# Tuning a minibinder against an acyl-CoA thioesterase

The target, an acyl-CoA thioesterase from Thiolapillus brandeum: MFHAHLFSHAHDAYSALMRELGQDLKGLLQEGVCLVPLVHAEADFHLPMELDDEIEIRIHALPPGNSSMGFHYRFLKKEQLCASATTRHVFIDRKRHGSLPLPPGLREKLQALTD

The starting 73-residue minibinder: GEVIIRVRPADFRKNTVLELGDGRRLEVRREDGRLTLTLHVNGRTFRARTDSPDASELPVEAAFLVQAALLAQ

Backbone model:
């Protein structure tokens, strides 16, 4: 799996997340001046994944920063690690592009998903 | 905790609904050259779309969609 493909998937999934969170977490996104760009994505590939493989995907949140959140993904085939990925996203002011602290409530949700 | 889902890349090549356990469902739909993934969790839905994914991309999108569902709970 190529690094550019991972970034494209991260962008698409992230756009969907922002739309759904807007419905669910109105206070987090409703001021209209916040962007949450993907600022880091890395992946390691160990074994190929084939169409008929049964893939187990394990997902946990990384410890959040003051203005950032991150996730770690492991892709396993028969308990063997095929790939891993890490993404990090930051909250910024849309107009000034300065960092913003995590929206209220989101830090607690991320901490509950940290392994 | 850690979230775990199990899929096959081939499952993303056809219109189908995957039961993920605990009342979670992932709907896979192909329309007009697009693939749409819809995750249903606790009465809520989360969607991701892409124009032309291959088999190597689909598990990543499922993982990000599950990420979205976790943040929405």
């Amino acid at each position: 799996m190529f690094h550019a493909h991972l970034f494209s998937h991260a962008h698409d999934a992230y756009s969907a997340l922002m739309r759904e969170l807007g419905q669910d977490l109105k206070g987090l996104l409703q001021e209209g001046v916040c962007l949450v760009p993907l600022v880091h994505a890395e992946a390691d590939f160990h074994l190929p994944m084939e169409l008929d493989d049964e893939i187990e995907i394990r997902i946990h949140a990384l410890p959040p920063g003051n203005s950032s959140m991150g996730f770690h993904y492991r892709f396993l085939k028969k308990e063997q690690l095929c790939a891993s990925a890490t993404t990090r996203h930051v909250f910024i002011d849309r107009k000034r592009h300065g960092s913003l602290p995590l929206p209220p409530g989101l830090r607690e949700k991320l901490q509950a998903l940290t392994d | 905790g850690e979230v775990i889902i199990r899929v096959r890349p081939a499952d993303f090549r056809k219109n189908t609904v995957l039961e993920l356990g605990d009342g979670r469902r992932l709907e896979v739909r192909r329309e007009d050259g697009r693939l749409t993934l819809t995750l249903h969790v606790n009465g809520r839905t989360f969607r991701a779309r892409t124009d032309s994914p291959d088999a190597s991309e689909l598990p990543v999108e499922a993982a990000f969609l599950v990420q979205a569902a976790l943040l929405a709970q």

The site had two main parts. The binder's strand 1 paired with the target's edge strand through backbone hydrogen bonds to I55, I57 and I59. Alongside it, the binder's helix 2 lay on a largely hydrophobic surface including target L6, F71, Y73 and F75. Every structure here, and every gain, loss or tie, was computed rather than measured.

## Helix 2 and its surroundings

The first mutant combined E2R, I4H and L71F. Binder E2 had formed salt bridges with target R58 and R74, I4 had rested against target E56 and R58, and L71 against target M69, F71 and L110. Together the edits sharply lowered predicted affinity. No reliable pose emerged, but an arginine facing two arginines and a bulky ring in leucine's place were both plausible liabilities.

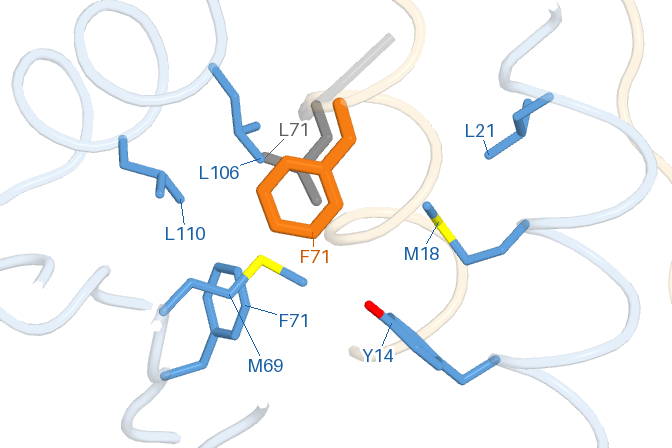
L71F near target M69, F71 and L110, with the old side chain gray, the new one orange and target residues blue. Dashes in these pictures mark polar contacts in a single prediction; the text goes by what most predictions agree on, which may be fewer bonds.

P59W and A63T changed helix 2, where P59 had touched target F75 and A63 had nestled among target I57, I59, Y73 and F75. This binder was predicted to grip less firmly than the working design. Its placement was uncertain; tryptophan may have been too large, or threonine too polar for that greasy spot.

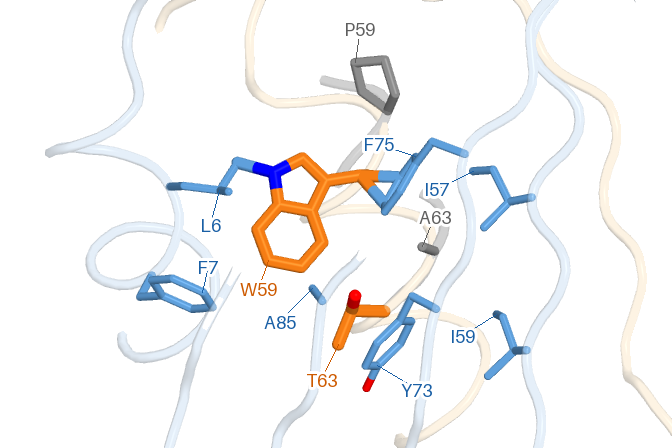
P59W and A63T with target I57, I59, Y73 and F75.

L58Y and A72P replaced a leucine with no steady target contact and an alanine that grazed target L21 and K109. The mutant was the weaker binder in the model. It had no dependable pose, and proline may have disturbed the end of helix 2.

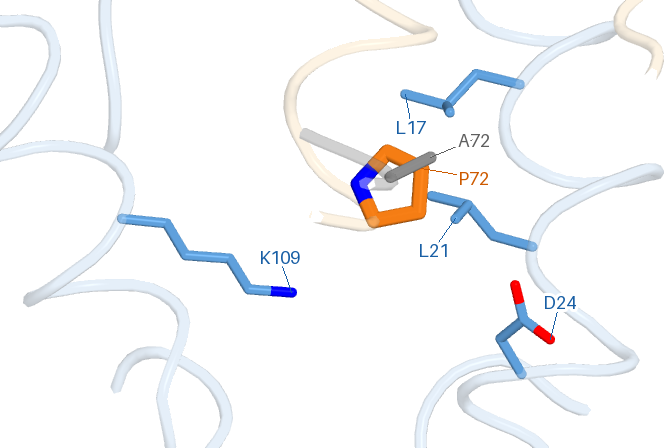
A72P beside target L17, L21, D24 and K109.

P59V and V60M altered neighbors that both touched target F75, with V60 also reaching target L6. For predicted binding, the pair was highly beneficial and became the working design. V59 now contacted target M49 and I57 as well as F75, while M60 added target F45. Binder S56 also picked up target M49. Fuller coverage of this hydrophobic patch probably explained the gain, though neither edit was tested alone.

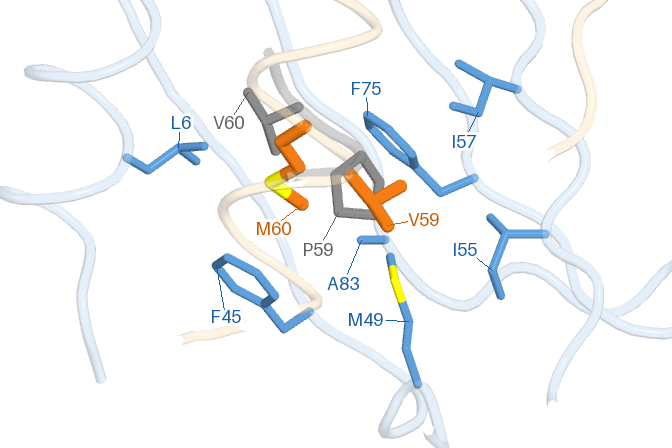
P59V and V60M among target L6, F45, M49, I57 and F75.

Next came R49V, E61F and A63L. Binder R49 had brushed target D12, E61 had hydrogen-bonded to target H9, and A63 had sat against target I57, Y73 and F75. Modelled in complex, this mutant appeared much weaker. The H9 bond vanished, L63 kept only Y73, and binder I5 lost its side-chain contact with target I57. A larger residue making fewer contacts suggested that position 63 had little spare room.

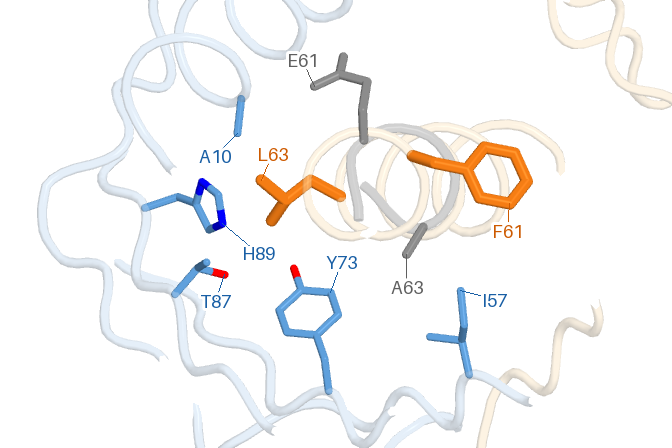
A63L and E61F near target A10, I57 and Y73, with the old binder laid onto the new pose.

## Strand 1 and helix 1

I4P and V59P put prolines where I4 had touched target E56 and R58, and V59 had touched target M49, I57 and F75. Against the working design, the prediction was far weaker binding. No trustworthy pose formed. Proline suits a paired strand poorly, and reverting position 59 presumably gave up valine's packing.

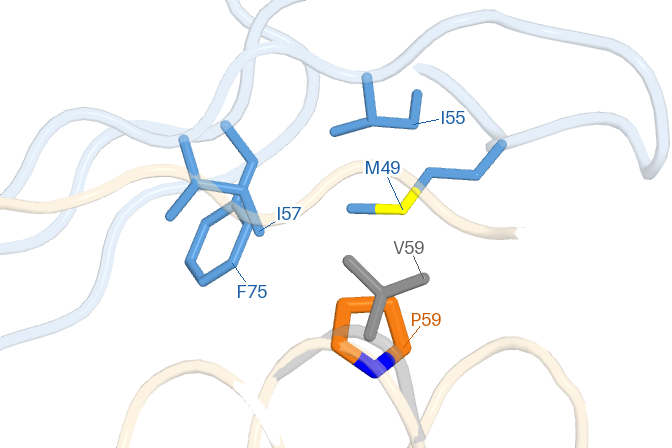
V59P near target M49, I57 and F75, with the mutant laid onto the earlier design's pose.

A10I and A68Y enlarged two alanines. Binder A10 had touched target L51 and shared a backbone hydrogen bond with it, while A68 had faced target L17. The edits cut computed affinity heavily. The model could not place the binder with confidence, perhaps because one or both side chains crowded a close approach.

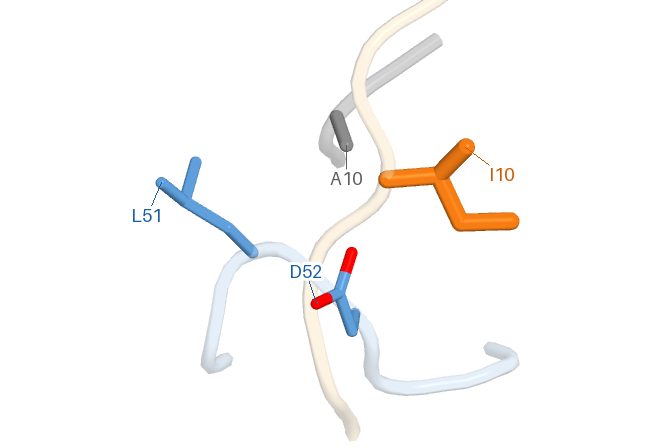
A10I beside target L51 and D52, with the mutant laid onto the earlier design's pose.

E2D and I5Q came next. Binder E2 had paired with target R58 and R74, and I5 had met target I57 through both backbone and side chain. The resulting binder was expected to hold far less firmly. D2 kept the R74 salt bridge and hydrogen-bonded to target H60, but lost the R58 bridge. Q5 kept only the backbone bond, and binder M60 lost target F45. Polar glutamine was probably a poor partner for I57.

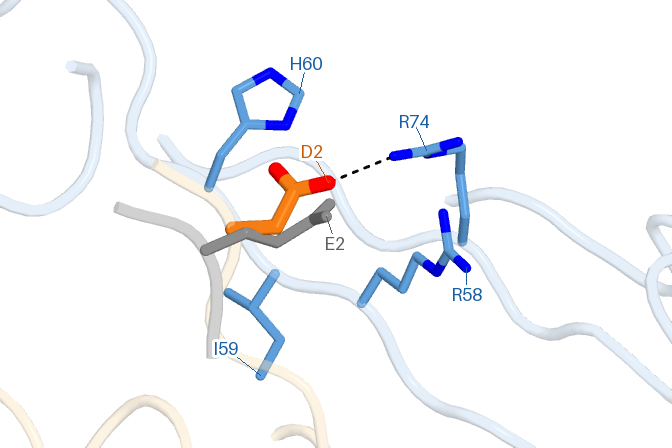
E2D with target R58, I59, H60 and R74.

V7K and A72W changed a valine whose backbone bonded to target I55 and an alanine skimming target E20, L21, D24 and K109. This mutant was by far the weaker predicted binder. Without a credible pose, the cause stayed open, though a charge beside target I55 and I57 looked costly.

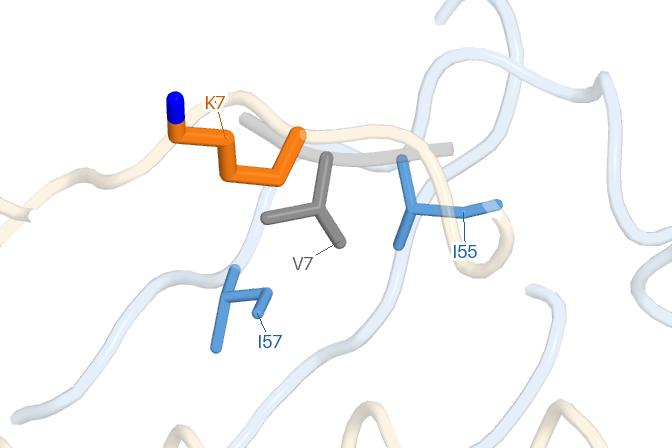
V7K next to target I55 and I57.

## Along the paired strands

I4T, T45S and A48S added hydroxyls or trimmed side chains. Binder I4 had lain on target E56 and R58, T45 had grazed target E20, and A48 no longer had a steady partner. The combination was beneficial for computed binding and was carried forward as the working design. T4 touched only E56, and neither serine made steady contact. Binder F46 gained target L17, while E2 lost its R58 salt bridge and gained a contact with target H60. Threonine may have suited the strand's charged face, but the contacts did not clearly explain the gain.

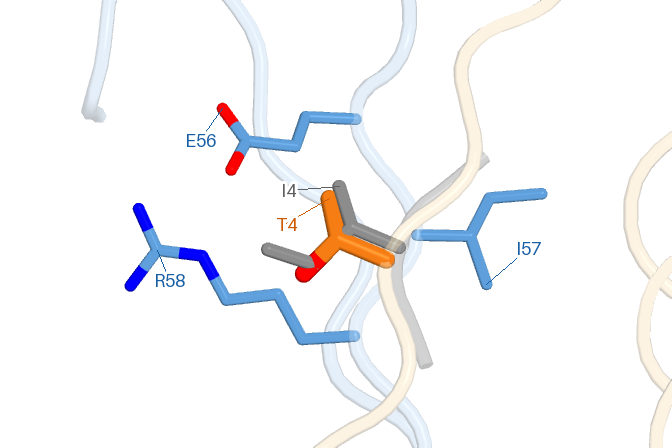
I4T with target E56, I57 and R58.

I5V and S56A shortened the side chains touching target I57 and M49, respectively. In the modelled complex, this mutant looked much weaker. V5 kept the backbone bond but no longer packed against I57, A56 only grazed target M49 and L6, and binder M60 lost target F45. Small trims had seemingly loosened the hydrophobic center.

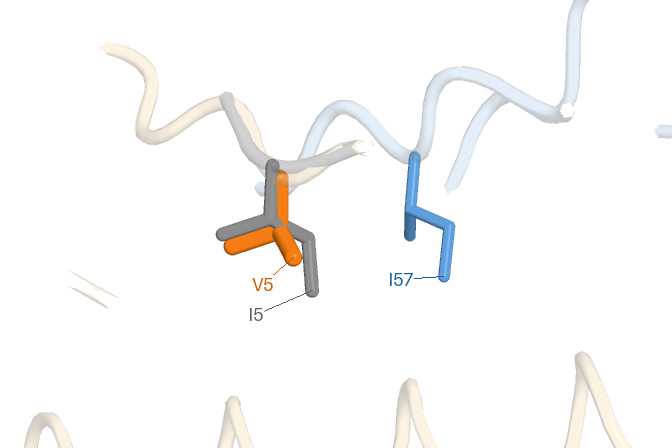
I5V beside target I57.

The following mutant repeated I5V and S56A and added E61R, at a position that by then had no steady target contact. Against the working design, it was predicted to be roughly equivalent, so nothing was carried forward. The pose shifted and V5 reached target I57. E61R had evidently offset the previous loss, but R61 made no steady contact itself, so its effect was presumably indirect.

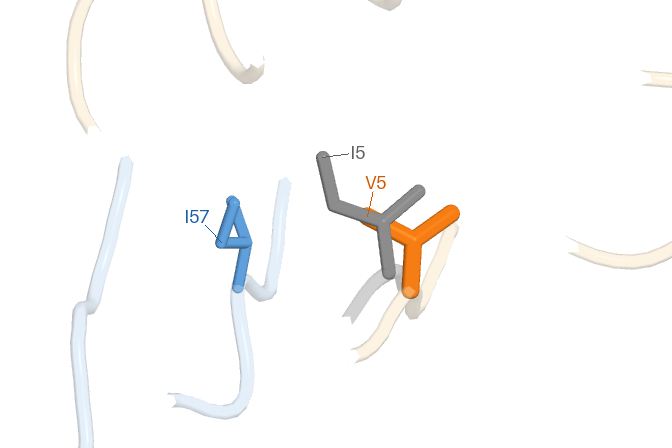
I5V and target I57 in the mutant also carrying S56A and E61R.

## The binder's N-terminus

E2P was paired with I5V. Binder E2 had touched target R58 and H60 and formed a salt bridge with R74, near the like-charged D115; I5 had packed against target I57. The edits greatly lowered predicted affinity. P2 contacted H60 and D115 without a salt bridge, and V5 again fell short of I57. Either loss could have been responsible.

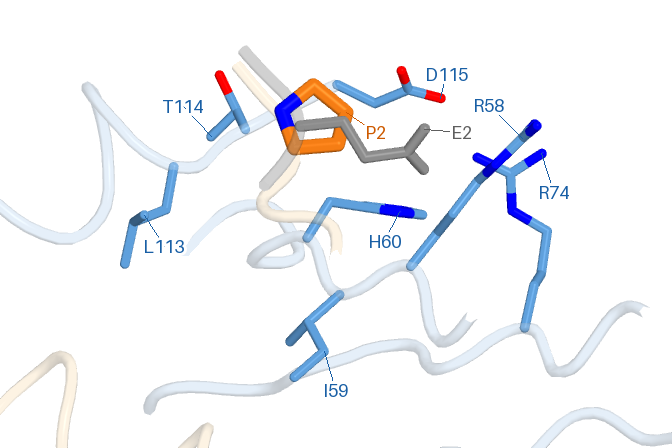
E2P among target R58, H60, R74 and D115.

E2K, S48P and L65Q reversed the charge facing target R74 and changed two binder residues without steady contacts. The computed grip was much less firm, and no convincing pose was found. Lysine may have been repelled by target R58 and R74, while proline in strand 5 could have damaged the binder's fold.

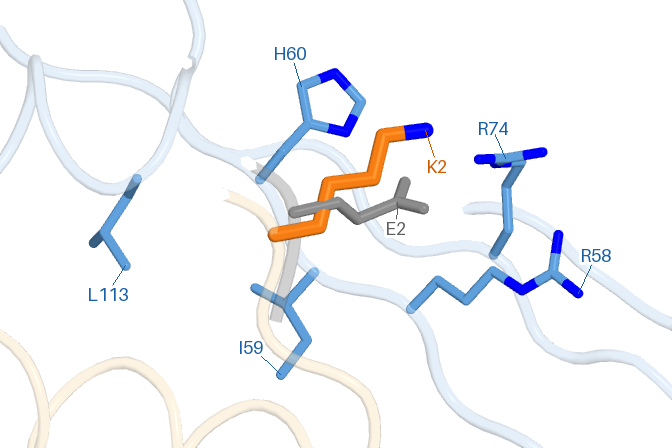
E2K near target R58, H60 and R74.

G1H, R13Q and L65V followed. Binder G1 had made a backbone hydrogen bond with target A112, R13 had touched target L51, and L65 had no steady partner. The model rated this mutant the weaker binder. Q13 retained L51 and V65 grazed target A13, but H1 lost the A112 bond, and binder E2 lost target H60. A side chain at position 1 may have displaced the terminus.

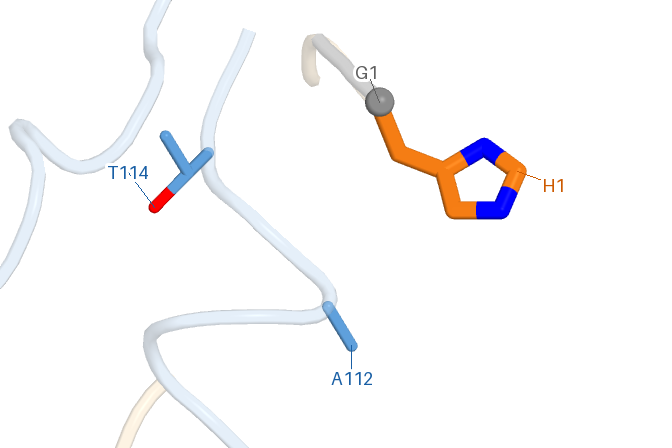
G1H beside target A112 and T114.

E2P returned with A55P, removing the salt bridge to target R74 and replacing an alanine that barely reached target L51. For predicted binding, the pair was about neutral and was not kept. P2 again touched target H60 and D115, and P55 settled against L51. Unless P55 compensated, the salt bridge was dispensable, pointing to I5V as the costlier edit in the earlier E2P mutant.

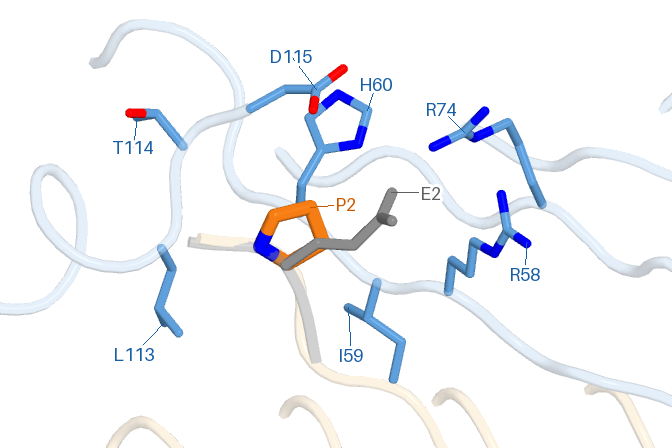
E2P with target H60, R74 and D115 in the mutant also carrying A55P.

G1V, A10L and R44W all added bulk. Binder G1 had bonded to target A112, A10 had held target L51, and R44 had brushed target D24 and L25. Modelled on the target, the mutant seemed far weaker. V1 bonded to target L113 and D115 instead, L10 added target D52, and W44 touched target E20, while binder P9 lost target E50. The new contacts may not have repaid the rearrangement, and two set greasy side chains against acids.

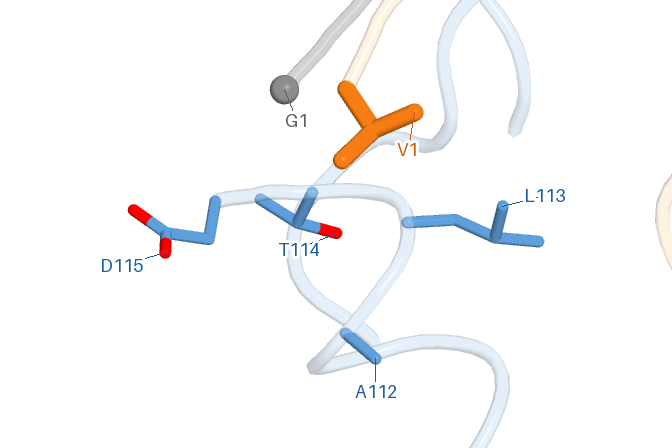
G1V near target A112, L113, T114 and D115.

## Strand 5 and the flanks of helix 2

S45D, E57M and L70M changed a serine without steady contact, a glutamate touching target M1 and a leucine touching target L113. Against the working design, predicted binding was about equivalent, and the edits were dropped. M57 reached target L6 and H9, M70 added target I59, and D45 grazed target E20. Any packing gain may have been cancelled by bringing two acids together.

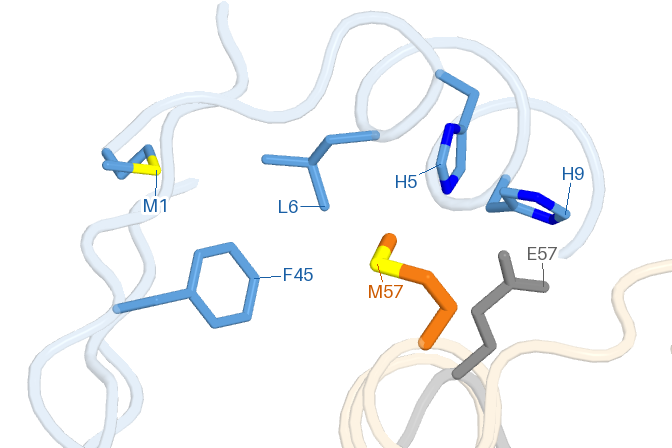
E57M among target M1, H5, L6 and H9.

R44E and S48E replaced the arginine skimming target D24 and L25 and a serine with no steady partner. These edits lowered computed affinity steeply. Neither glutamate made steady contact, and binder R6, R8 and P9 lost target E54, D53 and E50, respectively. Repulsion from the acidic stretch around target E20 and D24 was a plausible cause.

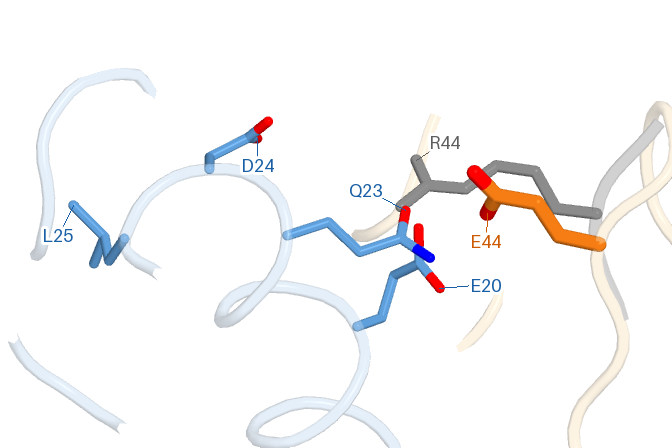
R44E near target E20, Q23, D24 and L25.

## What this target wants

The best design carried I4T, T45S, A48S, P59V and V60M, and was predicted to bind far better than the start, with a confidently modelled interface.

Its sequence: GEVTIRVRPADFRKNTVLELGDGRRLEVRREDGRLTLTLHVNGRSFRSRTDSPDASELVMEAAFLVQAALLAQ

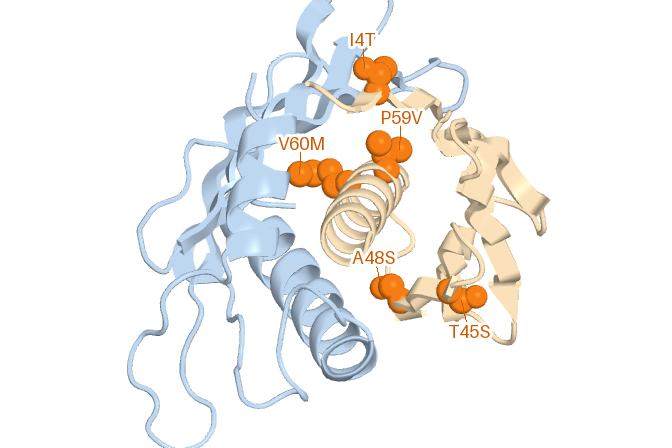
The final complex, with the target pale blue, the binder pale orange and side chains differing from the start as orange spheres.

The predictions favored an intact strand pairing, with binder V3, I5 and V7 bonded to target I59, I57 and I55. Position 5 preferred a hydrophobic side chain long enough to reach target I57; valine was tolerated only alongside E61R. Position 4, on the charged face, accepted threonine.

On helix 2, the models favored medium-sized hydrophobic residues at 59 and 60, covering target F45, M49, I57 and F75, and a small alanine at 63. Binder F64, Q67 and L71 continued the interface across target Y73, F71 and M69, with Q67 hydrogen-bonding to target Y14 and Y73.

Most edits came in groups, so the cautions are tentative. The predictions argued against bulk at binder positions 1, 10, 63 and 68, positive charge at 2, polar or charged residues at 5 and 7, prolines within strands, and glutamates at 44 and 48.